# An antibody Fv against a DUF3343 protein from Blautia

The surface covered by this antibody Fv, on a DUF3343 domain-containing protein from Blautia, consisted of a helix rich in charged residues, the loops flanking it, and the end of a neighbouring helix. All structures and binding outcomes described here were computed, and none was tested at the bench.

Target sequence: MREKNLTVIITFVSTTQAMAMESRGKKTGFEGRIIPVPREISASCGLAWKCGGQNQDTVEKYLSEEDLEYEGIYQILM

Starting Fv: VH: DVQLQESGPSLVKPSQTLSLTCSVTGDSSRIRLFSWIRKFPGNRLEYMGYVLNTGYTYYNPSLKSRISITRDTSKNQYYLDLNSVTTEDTATYYCANGTSEYWGQGTLVTVSA VL: DIVLTQSPATLSVTPGNSVSLSCRASQSVLPFLHWYQQKSHESPRLLIKFIKVLVSGIPSRFSGSGSGTDFTLSINSVETEDFGMYFCQQSFSSNATFGGGTKLEIK

Co-folded model of the target and the binder:
């Protein structure tokens, strides 16, 4: 049975920001992937990054160190 | 180009508070995280903590009851306060940006009676 | 705390030869493993971030590799300017601990 975990989700202002996140994540090995924005966050169509289990402090540190732009950071059970 | 420089006292007595300033010059608009690191005699490095441009701070648990890291964005300055120092806090103190691409020159602080 | 163990403590090398420096973590820190150089009377300089990403401005004779808990900094054809201390650091946890260092010295 799959356990739900608090998962950090990053949302973006634009597709450009989402693609920059994906490219940098692959280059640096930052675990995660692009997903559609969860409906819990927004009803609109858009792209988000699902982190791989890092806590929010680590994610915020990473985004700052890699100078990645984003719209918001959320924690969702999934 | 960005330059960081530590300033503050070089000698502090035991039980006092060590207060240091990191001054940032140049184009710092892209720097979102500032950290303090110290190097003990014997070449051991210790990560002390950081402050984000959002105001969020993290402190090393070994220092958490004694440390404060703050900022003044209007002056482009970042501060370290370490309370209740002992001779074991004698070290060279550095400020650095997030991934440590920019470092200050370091300032030696001696704690001695 | 995550412990990083560097070996050897001291490595003597003749310029022009290649070397490898080891960093072992007490648990997986992937990909949050970084390498620094510190020469005498200088501040640390970041060489490699996230195991293998060469920092802009760092000579290509430096490279990083590793998996799980075992990480390596390699210097191909050591130059006289490369002598000094080398540290690994993990940022997997918020307490971003350093290894004890390896001193690279002229043979």

Binder residues carry H: or L: for the heavy or light chain, and target residues have no prefix. Numbering is sequential along each chain rather than following an antibody scheme.

In the starting model, the heavy chain lay along the helix from Asp57 to Glu65, with H:Arg30 and H:Arg32 reaching Asp67 just beyond it. The light chain covered Lys27 through Phe30 and set phenylalanines against Tyr62. Each variant was compared with its parent sequence, the best design up to that point.

## 1. H:T99D + L:S91N

Variant H:T99D + L:S91N had lower predicted affinity than the parent sequence and was dropped. H:Thr99 in CDR-H3 had packed against Glu65, while L:Ser91 in CDR-L3 had only grazed Thr58 and Lys61. The variant could not be placed reliably on the target. An aspartate beside Glu65 may have been repelled, although the larger asparagine could also have contributed.

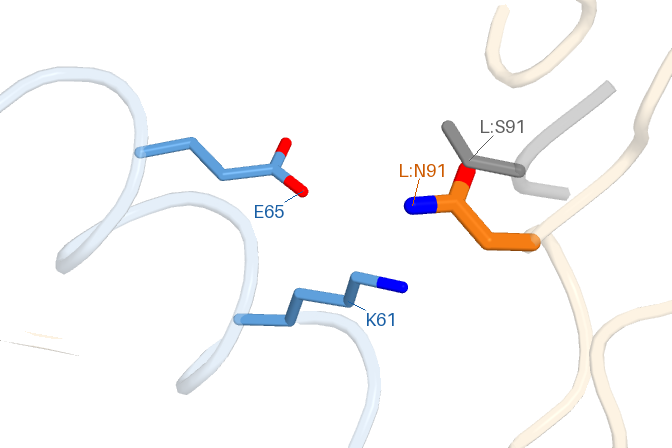
L:S91N near target Lys61 and Glu65, with the old side chain in gray, the new one in orange and target residues in blue. The close-ups each come from a single predicted structure, whose polar contacts are dashed; only those that persist from model to model count as bonds in the text.

## 2. L:P31V + L:S91A

The L:P31V + L:S91A variant showed reduced binding in the prediction and was discarded. L:Pro31 in CDR-L1 had rested on Thr28 and Gly29, but no dependable binding mode emerged for the variant. Both variants so far had replaced L:Ser91, so its small hydroxyl side chain may have mattered more than its slight contact suggested. Neither tested it alone.

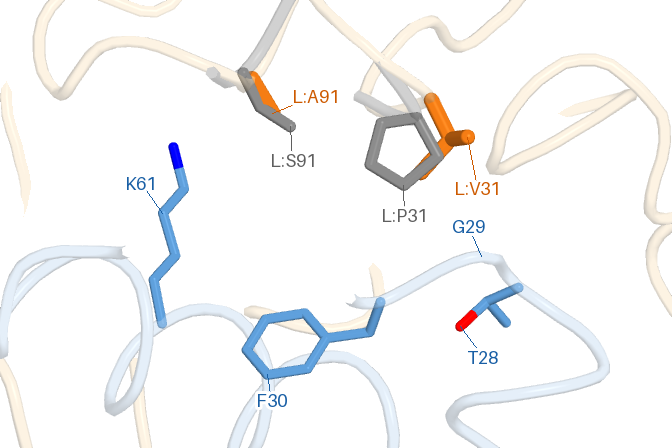
L:P31V + L:S91A with target Thr28, Gly29, Phe30 and Lys61.

## 3. H:L52Y + L:A96D

H:L52Y + L:A96D appeared to improve modelled binding, and this variant became the parent sequence. In CDR-H2, H:Leu52 had hardly reached Glu60 and Ser64, whereas tyrosine packed on Glu60 and hydrogen-bonded to the Lys61 backbone. In CDR-L3, aspartate turned the marginal contact of L:Ala96 with Lys61 into a salt bridge. L:Ser94 also gained a hydrogen bond to Asp57. Both mutations supplied polar partners for the helix, and either could have driven the gain.

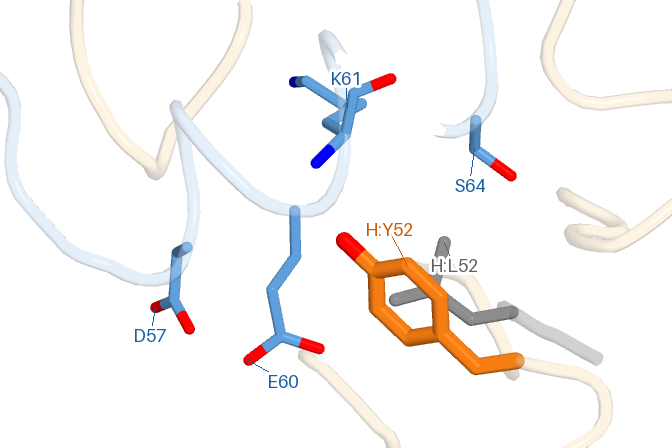
H:L52Y with target Asp57, Glu60, Lys61 and Ser64.

## 4. H:G98Y + L:F32I

Variant H:G98Y + L:F32I lowered predicted affinity sharply and was rejected. L:Phe32 in CDR-L1 had packed against Phe30, Gln54, Thr58 and Tyr62, while H:Gly98 in CDR-H3 had just brushed Glu65. The new geometry was uncertain. Isoleucine may have covered the partly aromatic patch less well than a flat ring, or tyrosine may have crowded a space suited to glycine.

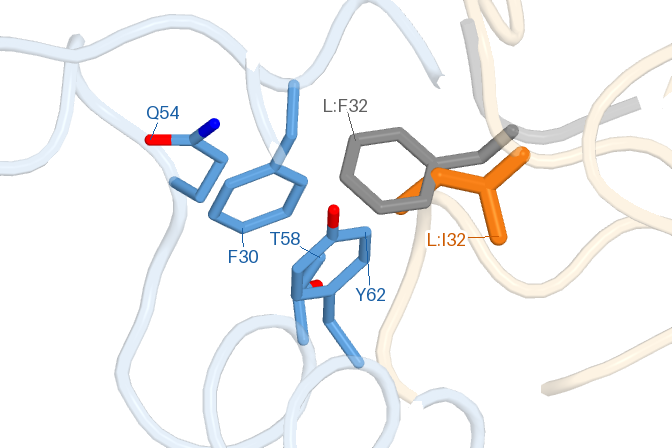
L:F32I with target Phe30, Gln54, Thr58 and Tyr62.

## 5. H:T99V

The H:T99V variant showed essentially unchanged predicted binding, so threonine stayed. Valine, which has nearly the same shape, still packed on Glu65, suggesting that the hydroxyl was dispensable here. Elsewhere, H:Arg32 lost its salt bridge to Asp67 and L:Lys49 came close to the like-charged Arg24, without an evident net cost.

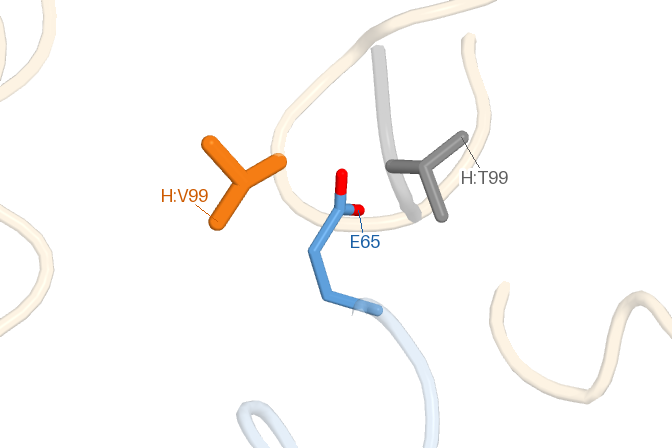
H:T99V beside target Glu65, with the old binder laid onto the new pose.

## 6. H:L33G + L:D96N

H:L33G + L:D96N appeared to impair modelled binding severely and was not kept. In the parent sequence, H:Leu33 in CDR-H1 lightly touched Lys61 and Ser64, and L:Asp96 formed a salt bridge with Lys61. No convincing complex was obtained. Asparagine removed the charge and glycine may have loosened CDR-H1, but this pair could not separate the effects.

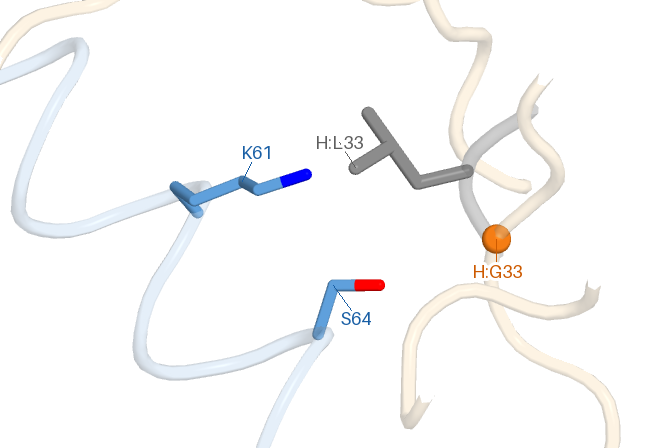
H:L33G with target Lys61 and Ser64.

## 7. L:P31E + L:F50T

Variant L:P31E + L:F50T had much lower predicted affinity and was set aside. L:Pro31 had covered Thr28 and Gly29, and L:Phe50 in CDR-L2 had packed against Thr28, Tyr62 and Glu66. The variant's placement was unreliable. Threonine probably could not fill the space left by the ring, and glutamate may have been unwelcome near target Glu31.

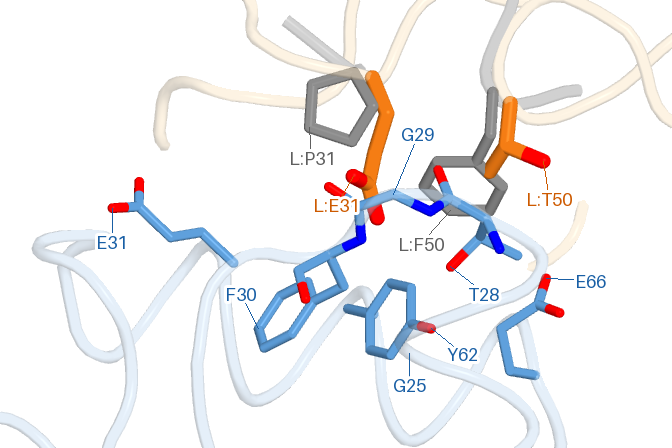
L:P31E + L:F50T laid onto the earlier design's pose, with target Gly25, Thr28, Gly29, Phe30, Glu31, Tyr62 and Glu66.

## 8. H:R30K + H:R32K

The H:R30K + H:R32K variant showed about the same computed binding, and the CDR-H1 arginines were retained. H:Arg30 had formed a salt bridge with Asp67, whereas H:Lys30 made no persistent contact. H:Lys32 lost the arginine's hydrogen bonds to the Leu63 and Leu68 backbone, but kept the Ser64 packing and Asp67 salt bridge and added a bridge to Glu69. Positive charge near this acidic loop seemed to matter more than the exact bonding pattern.

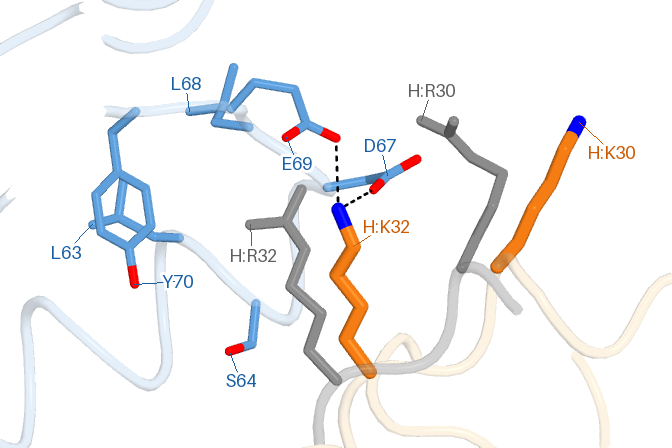
H:R30K + H:R32K with target Leu63, Ser64, Asp67, Leu68, Glu69 and Tyr70.

## 9. H:T57I + L:P31Q

H:T57I + L:P31Q appeared to weaken predicted binding greatly and was dropped. H:Thr57 in CDR-H2 had no lasting target contact, while L:Pro31 sat against Thr28 and Gly29. With no trustworthy model of the variant, the cause remained open. Glutamine, like glutamate, may have been too long and polar for that close approach, though isoleucine could have disturbed CDR-H2.

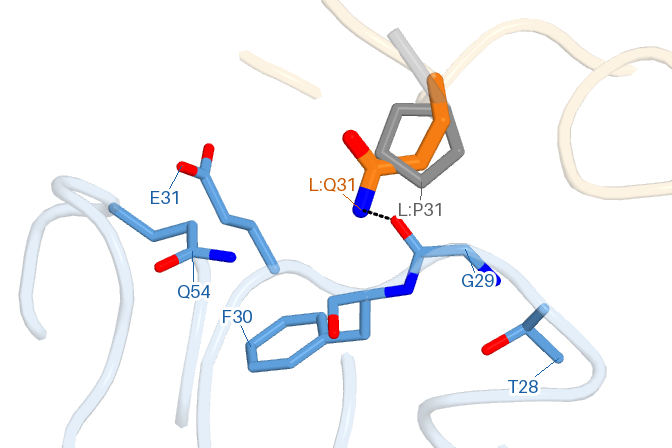
L:P31Q with target Thr28, Gly29, Phe30, Glu31 and Gln54.

## 10. H:R30D + L:F32I

Variant H:R30D + L:F32I suffered a large fall in predicted affinity and was discarded. It reversed the charge that had paired with Asp67 and again removed the ring lying against Phe30 and Tyr62, and no clear binding mode remained. The repeated loss with L:F32I cast suspicion on that mutation, but repulsion between H:Asp30 and Asp67 was also plausible.

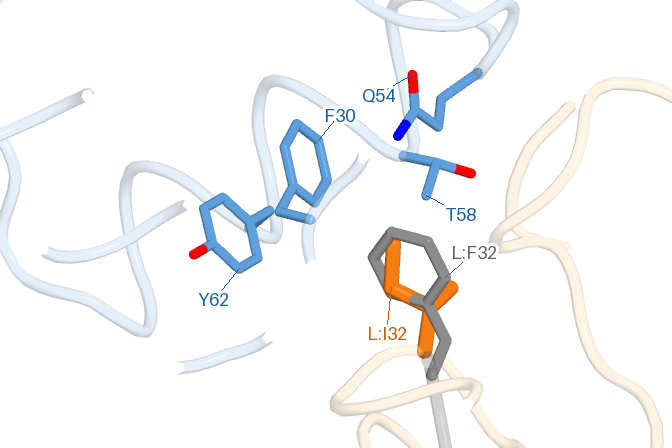
L:F32I with target Phe30, Gln54, Thr58 and Tyr62.

## 11. H:S28P

The H:S28P variant showed little change in predicted binding, and the parent sequence stood. Neither serine nor proline at this CDR-H1 position made steady contact with the target. The loop apparently tolerated a more constrained backbone here without benefiting from it.

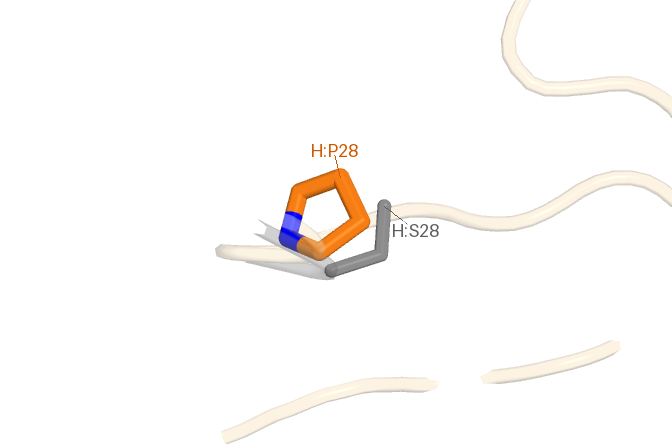
H:S28P, with no target residue close enough to be drawn.

## 12. H:L33P + H:Y50L

H:L33P + H:Y50L appeared to impair computed binding badly and was rejected. H:Tyr50 in CDR-H2 had packed on Lys61, with H:Leu33 lightly touching Lys61 and Ser64. The variant did not dock convincingly. Leucine may have supported the lysine's aliphatic stem less well than the ring had, and proline, like glycine earlier, may have altered the CDR-H1 backbone.

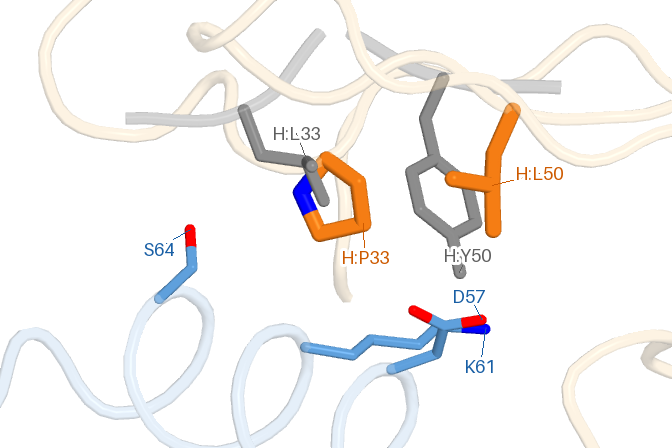
H:L33P + H:Y50L with target Asp57, Lys61 and Ser64.

## 13. H:Y56K

Variant H:Y56K raised predicted affinity substantially and became the parent sequence. H:Tyr56 in CDR-H2 had hydrogen-bonded to Asp57, whereas lysine formed salt bridges with both Asp57 and Glu60. These acids lie about a helical turn apart, within reach of one flexible, positive side chain. The gain belonged to this mutation alone, and the charge pairing presumably outweighed the loss of the L:Ser94 hydrogen bond to Asp57.

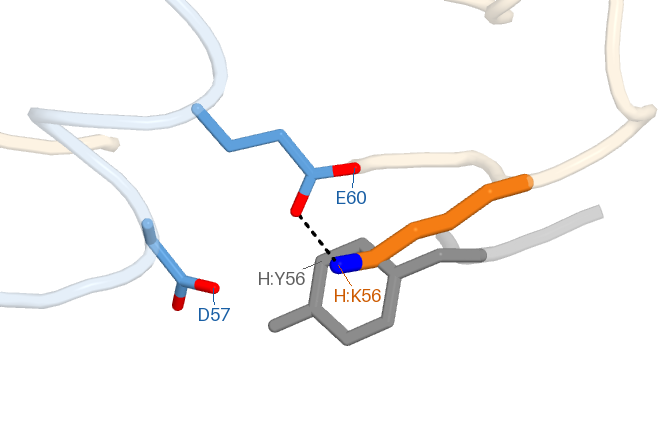
H:Y56K with target Asp57 and Glu60.

## 14. H:K56R + L:D96N

The H:K56R + L:D96N variant showed comparable predicted binding and was not adopted. Arginine preserved the salt bridges to Asp57 and Glu60, while L:Asn96 replaced the Lys61 salt bridge with a hydrogen bond. New hydrogen bonds linked H:Tyr50 to Asp57 and the L:Ser91 and L:Ser93 backbones to Lys61, although H:Arg32 lost its bond to the Leu63 backbone. Neutral partners thus seemed adequate for Lys61 here. That hinted at H:L33G as the problem in variant 6, though the backgrounds differed.

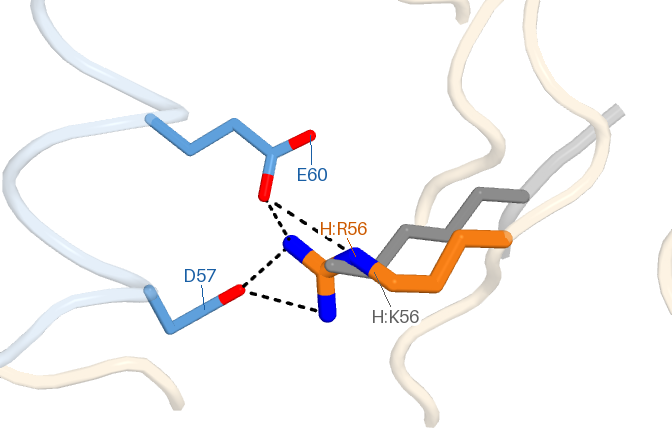
H:K56R with target Asp57 and Glu60.

## 15. H:E101G + L:P31V

H:E101G + L:P31V appeared to improve predicted binding, and both mutations were carried forward. H:101 in CDR-H3 had no steady target contact as either glutamate or glycine, but neighbouring H:Ser100 gained a hydrogen bond to the Glu65 backbone. L:Val31 kept the proline's packing on Gly29 but not on Thr28. Glycine may have let CDR-H3 settle while removing a negative charge near an acidic surface, although neither mutation was isolated. Valine was evidently tolerated, adding to the suspicion of L:S91A in variant 2.

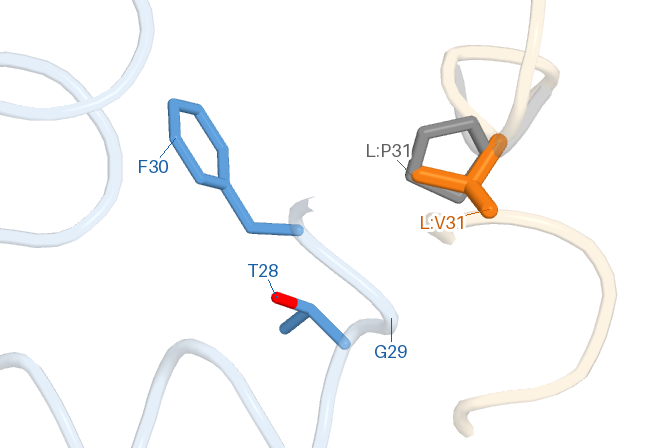
L:P31V with target Thr28, Gly29 and Phe30.

## The resulting design

The best design combined H:L52Y + H:Y56K + H:E101G + L:P31V + L:A96D. Its predicted binding was far better than that of the starting Fv, and its interface was modelled with confidence.

Final Fv: VH: DVQLQESGPSLVKPSQTLSLTCSVTGDSSRIRLFSWIRKFPGNRLEYMGYVYNTGKTYYNPSLKSRISITRDTSKNQYYLDLNSVTTEDTATYYCANGTSGYWGQGTLVTVSA VL: DIVLTQSPATLSVTPGNSVSLSCRASQSVLVFLHWYQQKSHESPRLLIKFIKVLVSGIPSRFSGSGSGTDFTLSINSVETEDFGMYFCQQSFSSNDTFGGGTKLEIK

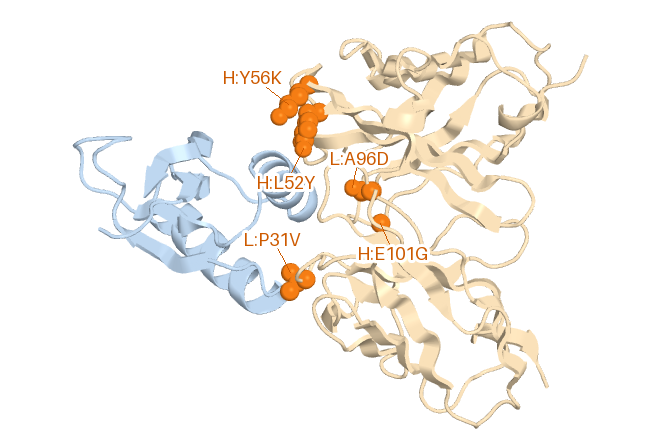
The whole final complex, with the target in pale blue, the binder in pale orange and side chains that differ from the start as orange spheres.

## What the target wanted

Above all, the predictions favored matching the charges along the helix. The clearest gain came from lysine at H:56 between Asp57 and Glu60, where arginine also seemed to serve. Basic residues at H:30 and H:32 suited the Asp67 loop, and framework L:Lys49 paired with Glu66. Lys61 was best served by packing from H:Leu33 and H:Tyr50, a backbone hydrogen bond from H:Tyr52, and an acidic or amide partner at L:96.

Around Tyr62, the favored designs kept aromatic rings at L:32 and L:50, with compact proline or valine at L:31 against Gly29. Threonine or valine at H:99 fitted against Glu65.

The predictions argued against acids at H:30 or H:99, long polar side chains at L:31, bulk at H:98, glycine or proline at H:33, and replacing L:Ser91 or the rings at H:50, L:32 and L:50. These cautions all came from paired mutations, so each remained an inference.